# Mutating an antibody Fv against EsaB

The target is EsaB, a type VII secretion system accessory factor from Staphylococcus aureus.

Target sequence: MNQHVKVTFDFTNYNYGTYDLAVPAYLPIKNLIALVLDSLDISIFDVNTQIKVMTKGQLLVENDRLIDYQIADGDILKLL

Starting Fv, numbered sequentially along each chain: VH: QITLKESGPTLVKPTQTLTLTCTFSGFSQSVSYMDVSWIRQPPGKALEWLASILGEDYINYNPSLKSRLTVTKDTSKNQVVLTMTNMDPVDTATYYCARTKLEGLEYWGQGTLVTVSS VL: DIQMTQSPSSLSTSVGDRVTITCRASQDISNVLAWYQQKPGKAPKLLIYDATSLKSGVASRFSGSGSGTDFTFTISSLQPEDVATYFCQQDDDYHYTFGQGTKLEIK

Here is the predicted structure of the unmutated complex.
């Protein structure tokens, strides 16, 4: 039922920090990145829509969804 | 500072289509990157979520109202538009738009009362 | 479609009293529940998210607890400015449903 997962977003490639967040797992990566950045008041122009799952070595791209890749609580998602 | 304002008719007749516009101002990025929800509240009653548009093209509708609702963005005007067909007196309510964030619905407009009567 | 049942529907109490309001979800929503305050003629204001997390700038007398289906909102010591309607809201994949609200008044 509830489709949220507790993950760490890593924005250090853009000189921001890491953030522990509960996020909806059903959103396309492009929508998820935008929602997370907006909720953190982070402005990144021309944002890359690629996420590396550092804890699992998976690459997710703009229309992929976390729910389809067995992303679990504690996974680290780095914005490339 | 982000400001949202609902606009549209305050009186519609039964069976007519309602079109409401949520206008954003005071922000540094295009509305195309913002998530917006529409919510209504009949006088003295509970809030009812109508629809959300996330980014440019991800749209969720309240399943009980889905056949009557359309949400679009007009990025050239910094607007989000709600259309609701076949209005009935039970649809009389204050209609709100709100910015959708991870935490919930933040930054609500002031609301606009829409009365549906003959 | 998740139903949120909120109680009581209204409450009248004194300044300084502890206020407790409950919400029950028709099915397990984990901790994905928010609490809002709505004063007459105004739009709702988000107070608590994820059942227990206090939104920045919200007074510490407000708190939330619970998970699964049963949730509690508490005002530790009621203040005059807390007169409002309070309601819960769940977010199931951004399909929001709201409790019917609790109207809080001071005697």
């Amino acid at each position: 039922m509830n489709q949220h997962v507790k993950v760490t977003f890593d924005f250090t490639n853009y000189n921001y920090g890491t953030y522990d967040l509960a996020v909806p797992a059903y959103l396309p990566i492009k929508n998820l990145i935008a929602l997370v950045l907006d909720s953190l008041d982070i402005s990144i122009f021309d944002v890359n829509t690629q996420i590396k799952v550092m804890t699992k070595g998976q690459l997710l791209v703009e229309n992929d969804r976390l729910i389809d890749y067995q992303i679990a609580d504690g996974d680290i998602l780095k914005l490339l | 500072q982000i400001t949202l304002k609902e606009s549209g008719p305050t009186l519609v007749k039964p069976t007519q289509t309602l079109t409401l516009t949520c206008t954003f101002s005071g922000f540094s990025q295009s509305v195309s990157y913002m998530d917006v929800s529409w919510i209504r509240q009949p006088p003295g009653k509970a809030l009812e979520w109508l629809a959300s548009i996330l980014g440019e093209d991800y749209i969720n509708y309240n399943p009980s109202l889905k056949s009557r609702l359309t949400v679009t963005k007009d990025t050239s005007k910094n607007q989000v538009v709600l259309t609701m067909t076949n209005m009935d007196p039970v649809d009389t309510a204050t209609y709100y738009c709100a910015r959708t964030k991870l935490e919930g619905l933040e930054y609500w407009g002031q609301g606009t009362l829409v009365t549906v009567s003959s | 479609d998740i139903q949120m049942t909120q109680s009581p529907s209204s409450l009248s109490t004194s300044v300084g009293d502890r206020v407790t309001i409950t919400c029950r979800a028709s099915q397990d929503i984990s901790n994905v529940l928010a609490w809002y305050q709505q004063k007459p003629g105004k739009a709702p204001k988000l107070l608590i998210y994820d059942a227990t997390s206090l939104k920045s700038g919200v007074a510490s007398r407000f708190s939330g607890s619970g998970s699964g289906t049963d949730f509690t909102f508490t005002i530790s010591s009621l203040q005059p400015e807390d007169v409002a309607t309070y309601f819960c809201q769940q977010d199931d994949d951004y399909h929001y449903t709201f409790g019917q609200g609790t109207k809080l008044e001071i005697k």

No experiment stands behind these structures or outcomes; all are computed predictions.

## The heavy-chain loops

The first mutant carries heavy-chain Lys101His. In the starting template, the lysine rests against target Ser39 and forms a salt bridge with target Asp41. Taken on its own, the mutation is predicted to disfavor binding slightly. Histidine stays against Ser39 and hydrogen-bonds to its backbone, but losing the charge pair probably outweighs this and the contacts gained elsewhere. The template keeps lysine.

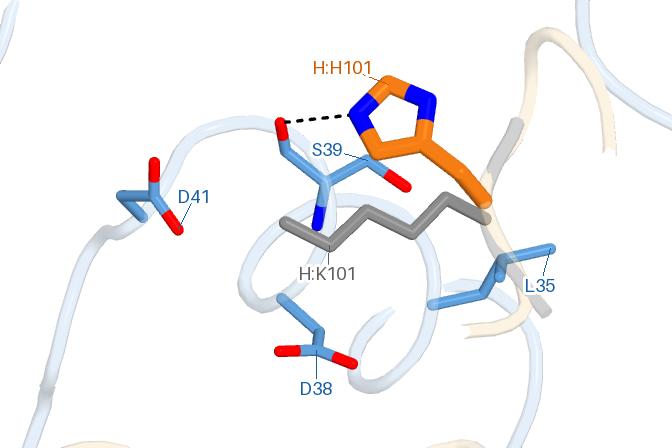
Heavy-chain Lys101His, with the old side chain gray, the new one orange, and target Leu35, Asp38, Ser39 and Asp41 blue. Here and below, any dashes link polar atoms that lie close in one sampled model; some don't hold up in repeat predictions, and the text doesn't count them.

Heavy-chain Asp35Val/Gly55Asn/Asp57Tyr replaces residues that, respectively, graze target Leu35, graze target Asn31 and pair with target Lys30. If this mutant is tested, it is expected to fall far behind the template. No reliable binding pose emerges, so it is dropped. Removing the Lys30 salt bridge may contribute, but no single mutation can be blamed.

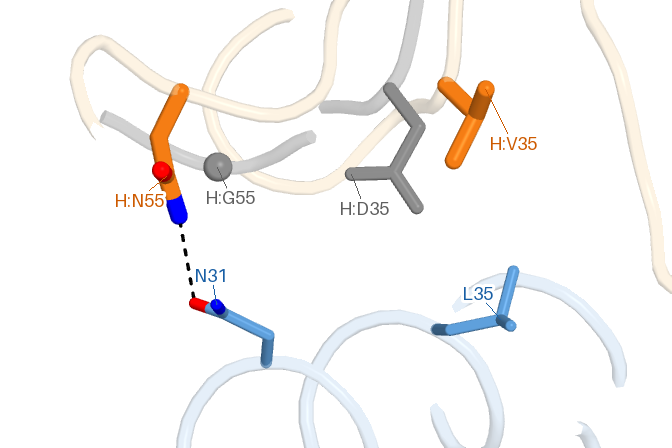
Heavy-chain Asp35Val/Gly55Asn with target Asn31 and Leu35.

Heavy-chain Leu102Val shortens a side chain nestled among target Leu21, Val23, Leu35, Val36 and Ser39, at a position whose backbone hydrogen-bonds to Ser39. My prediction is that it weakens binding greatly. The Fv cannot be placed with confidence. Valine, shorter and branched nearer the backbone, probably fails to fill this hydrophobic patch, and leucine stays.

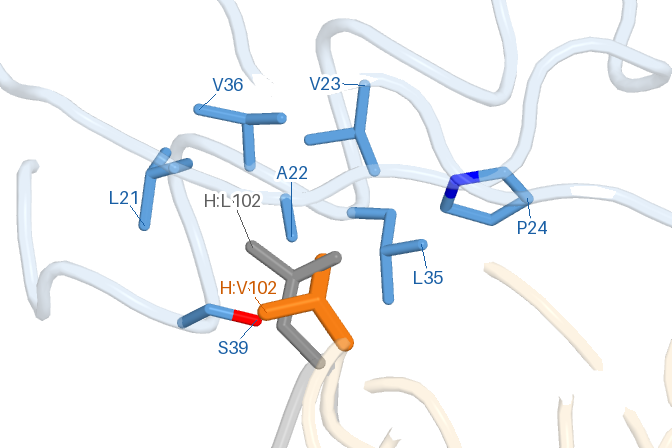
Heavy-chain Leu102Val with target Leu21, Val23, Leu35, Val36 and Ser39.

## The target's helix and N-terminal region

The next mutant joins heavy-chain Arg99Asp to light-chain Val32Tyr/Asp93Thr. The arginine forms a salt bridge with target Asp38, the valine touches target Asn2 and His4, and light-chain Asp93 lies against target Tyr26. Taken together, the mutations are predicted to disfavor binding strongly, and none is kept. The pose is too uncertain to read. Repulsion between the new aspartate and Asp38 is plausible, though not isolated here.

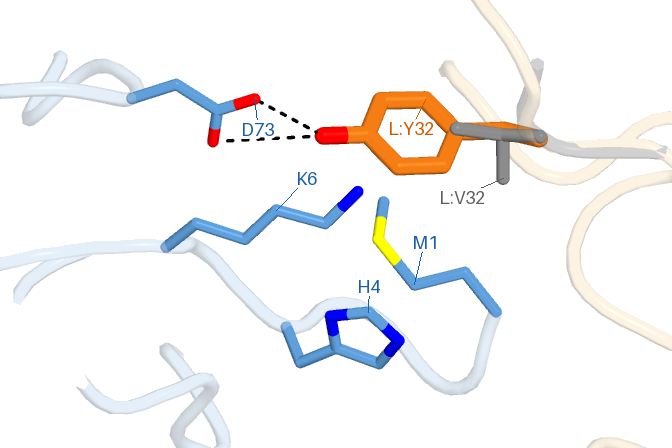
Light-chain Val32Tyr, with the old binder laid onto the new pose, beside target Met1, His4, Lys6 and Asp73.

Light-chain Tyr94Glu removes a ring that leans on target Pro24 and Leu35. If tested, it is expected to come out ahead, and it becomes the template. Glutamate lies against target Tyr26 instead. Light-chain Asp92 gains a hydrogen bond to target His4, while heavy-chain Leu102 loses touch with target Val36. A slimmer, flexible side chain may let the light-chain loop settle more comfortably.

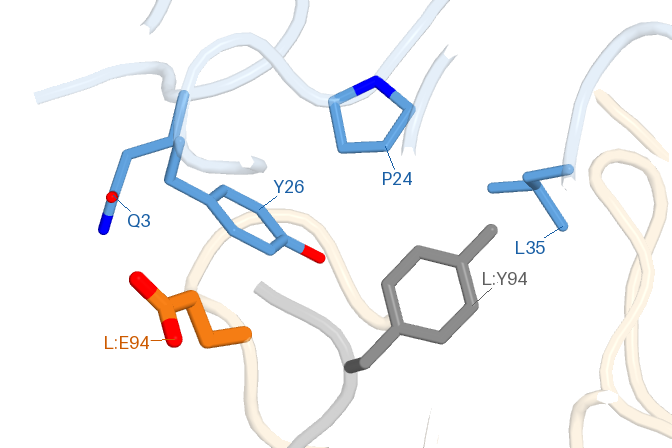
Light-chain Tyr94Glu with target Gln3, Pro24, Tyr26 and Leu35.

## CDR-H2 and CDR-H3

Heavy-chain Gly55Leu adds a side chain where glycine only brushes target Asn31. My expectation is that binding stays about the same. Leucine reaches target Lys30, Asn31 and Ala34, and further contacts appear elsewhere. Their benefit may be offset by the loss of glycine's backbone freedom, so a larger contact area need not mean a better design. Glycine remains.

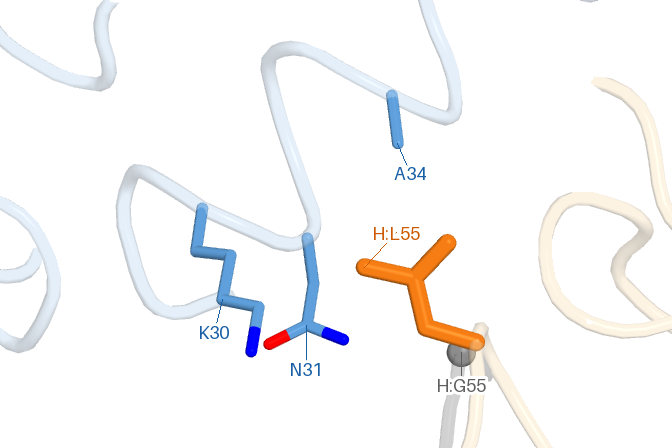
Heavy-chain Gly55Leu with target Lys30, Asn31 and Ala34.

Heavy-chain Tyr58Leu replaces a ring lying across target Leu27, Pro28 and Asn31. By itself, the mutation is computed to disfavor binding. Leucine keeps Pro28 and Asn31 but misses Leu27. Despite gains elsewhere, heavy-chain Leu54 also loses Leu27, and heavy-chain Asp57 loses its salt bridge to target Lys30. The ring seems to brace the whole loop, and it is retained.

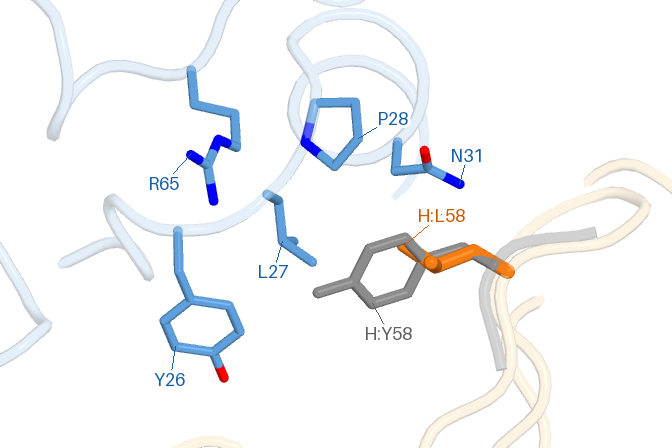
Heavy-chain Tyr58Leu with target Tyr26, Leu27, Pro28 and Asn31.

Heavy-chain Leu105Ile alters a residue with no lasting target contact. In a test, it would be expected to trail the template, so leucine stays. Isoleucine makes no stable contact either, but heavy-chain Lys101 loses a hydrogen bond to the backbone of target Asp38. The effect is probably indirect, with the different branching shifting CDR-H3.

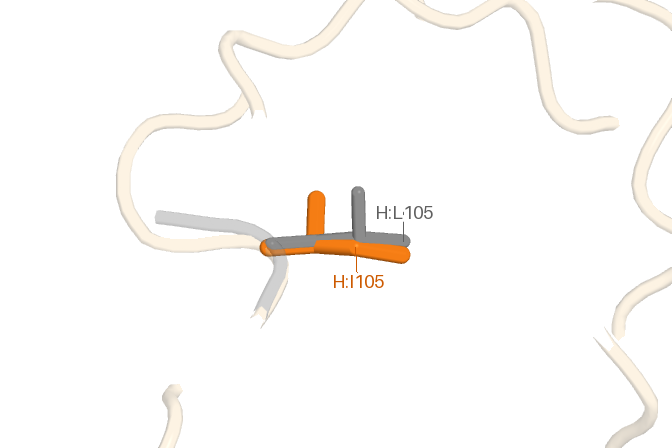
Heavy-chain Leu105Ile, with no target residue near enough to draw.

## CDR-H1

Heavy-chain Asp35Leu swaps out the acid that skims target Leu35. My prediction is that it leaves binding essentially unchanged. The new leucine sits against target Leu35, and its loop gains other contacts. However, heavy-chain Leu54 lets go of target Leu27 and Asn31, and heavy-chain Tyr58 of target Pro28. Gains in one loop seem to cancel losses in the next, and the template stands.

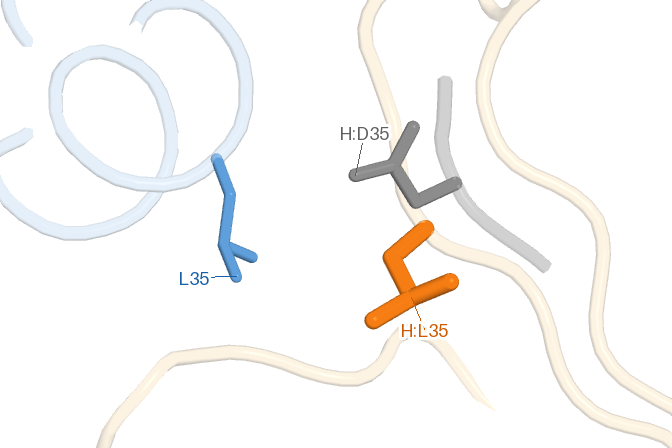
Heavy-chain Asp35Leu with target Leu35.

Heavy-chain Asp35Gly removes that same lightly touching side chain altogether. On its own, it is predicted to favor binding slightly, and it enters the template. Glycine only grazes target Asp38, but heavy-chain Tyr33, Asp57 and Leu102 gain contacts with target Ala34, Asn31 and Val36, respectively, while heavy-chain Lys101 releases Asp38. Since leucine also removes the charge without benefit, extra room or flexibility is the likelier explanation.

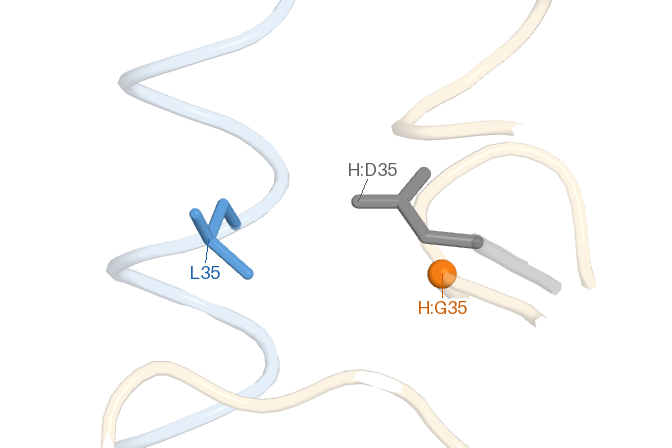
Heavy-chain Asp35Gly with target Leu35.

## The loops around the central patch

Heavy-chain Gln29Ile/Met34Tyr comes with light-chain Asp93Glu. The old residues make only glancing contact with target Ser43, Asp38 and Gln3, respectively. If tested, this mutant is expected to finish far behind the template, and it is set aside. There is no trustworthy pose, and such faint contacts do not explain so large a drop.

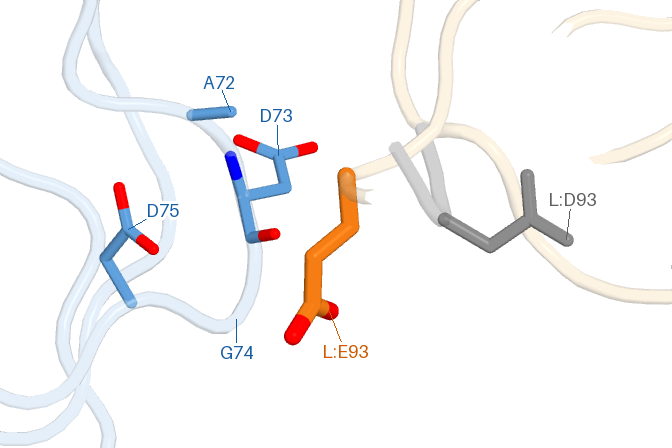
Light-chain Asp93Glu, with the old binder laid onto the new pose, beside target Ala72, Asp73, Gly74 and Asp75.

Light-chain Asp92Gln changes a residue that touches target Asn2 and hydrogen-bonds to target His4 and the backbone of target Gln3. I expect binding to remain much the same. Glutamine simply rests on Gln3, while light-chain Asp91 and Glu94 pick up hydrogen bonds to His4 and Asn2. These neighbors apparently compensate, and the template keeps aspartate.

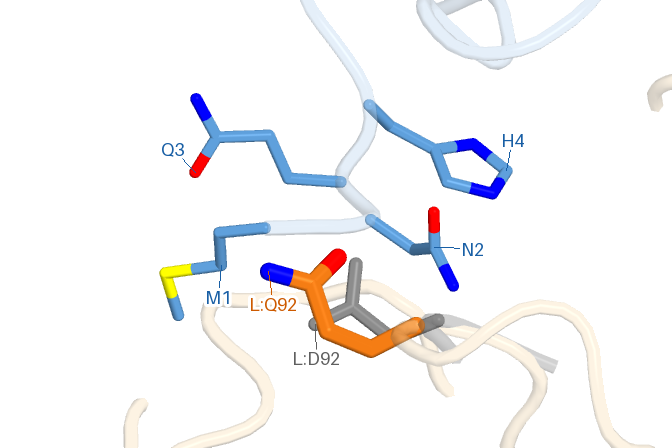
Light-chain Asp92Gln with target Met1, Asn2, Gln3 and His4.

Heavy-chain Ile59Lys places a charge where isoleucine has no persistent contact with the target. Taken alone, it is modelled as roughly binding-neutral. Lysine finds no partner either, which probably explains the indifference, although heavy-chain Asp57 loses its hydrogen bond to target Asn31. The mutation is not carried forward.

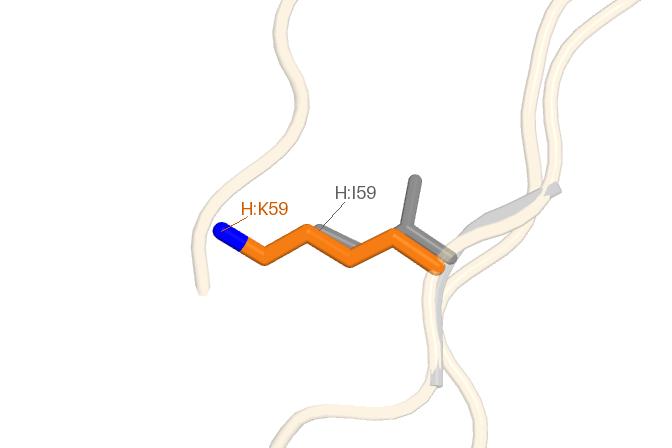
Heavy-chain Ile59Lys, with no target residue near enough to draw.

Light-chain Asn31Glu replaces an amide that just reaches target Lys6. If tested, it is expected to come out level with the template. Glutamate forms a salt bridge with Lys6, and new hydrogen bonds appear elsewhere. The charge pair may only repay the cost of displacing water and ordering flexible side chains. The light chain keeps its asparagine.

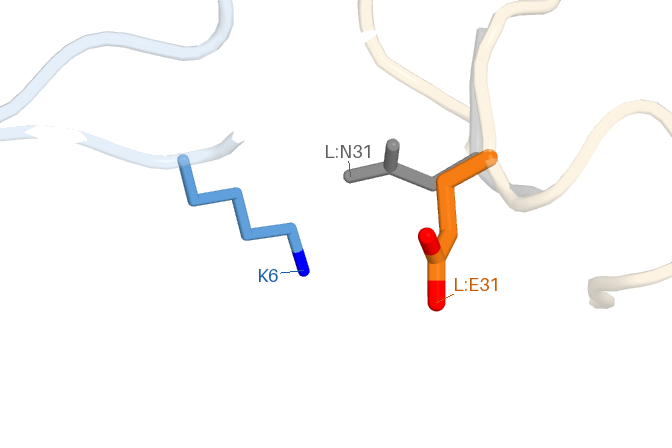
Light-chain Asn31Glu with target Lys6.

Heavy-chain Tyr33Arg/Leu54Tyr is combined with light-chain Ser30Asp. In the template, Tyr33 touches target Ala34, Leu54 meets target Leu27 and makes a backbone hydrogen bond to target Asn31, and Ser30 brushes target Asn2. My prediction is that the combination strengthens binding, and it becomes the template.

Heavy-chain Arg33 keeps Ala34 and adds a hydrogen bond to the backbone of target Ile44. Heavy-chain Tyr54 preserves the leucine's contacts and extends to target Leu35, while light-chain Asp30 forms a salt bridge with target Lys6. Adding reach while keeping the main contacts probably helps, but the credit cannot be divided among these mutations.

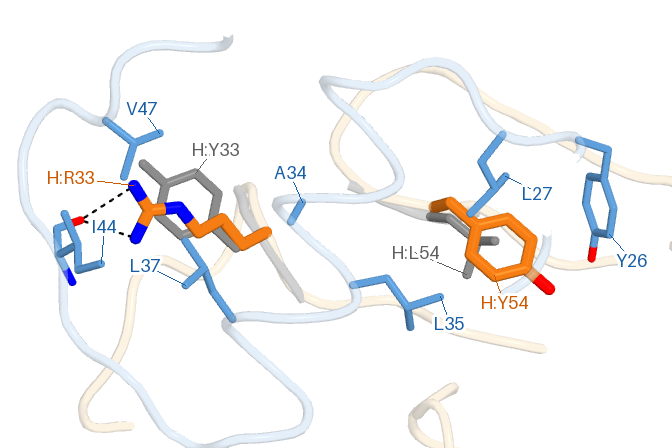
Heavy-chain Tyr33Arg/Leu54Tyr with target Leu27, Ala34, Leu35 and Ile44.

## The whole interface

The best design carries heavy-chain Tyr33Arg/Asp35Gly/Leu54Tyr and light-chain Ser30Asp/Tyr94Glu. It is predicted to bind far better than the starting Fv, with a confidently modelled interface.

Final sequence: VH: QITLKESGPTLVKPTQTLTLTCTFSGFSQSVSRMGVSWIRQPPGKALEWLASIYGEDYINYNPSLKSRLTVTKDTSKNQVVLTMTNMDPVDTATYYCARTKLEGLEYWGQGTLVTVSS VL: DIQMTQSPSSLSTSVGDRVTITCRASQDIDNVLAWYQQKPGKAPKLLIYDATSLKSGVASRFSGSGSGTDFTFTISSLQPEDVATYFCQQDDDEHYTFGQGTKLEIK

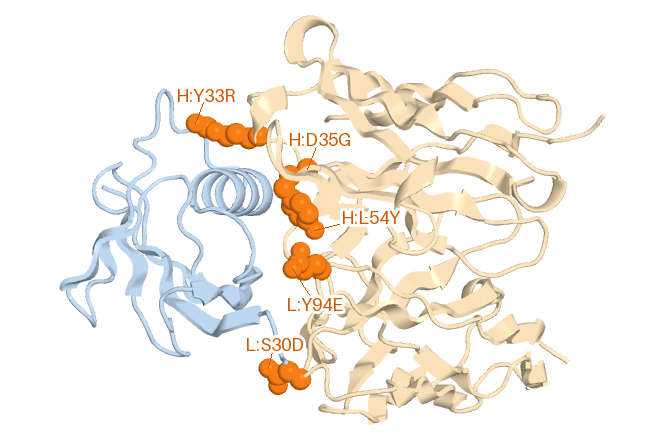
The final complex, with the target pale blue, the binder pale orange, and side chains that differ from the start as orange spheres.

The predictions favor a hydrophobic center, with heavy-chain Leu102 filling the patch around target Leu21, Val23, Leu35 and Val36, and aromatic heavy-chain Tyr58 covering target Leu27 and Pro28 alongside heavy-chain Tyr54. Complementary charges surround it: heavy-chain Arg99 faces target Asp38, heavy-chain Asp57 faces target Lys30, and light-chain Asp30 faces target Lys6. Those residues, like heavy-chain Arg33 and Tyr54, are varied only in combinations, so their individual worth is uncertain.

Single mutations favor glutamate over tyrosine at light-chain 94 and, slightly, glycine at heavy-chain 35 and lysine over histidine at heavy-chain 101. In the heavy chain, the predictions argue against shortening Leu102, trading the Tyr58 ring for leucine, or changing the branching of Leu105. They also caution against assuming that an added contact, even a salt bridge, makes a better binder.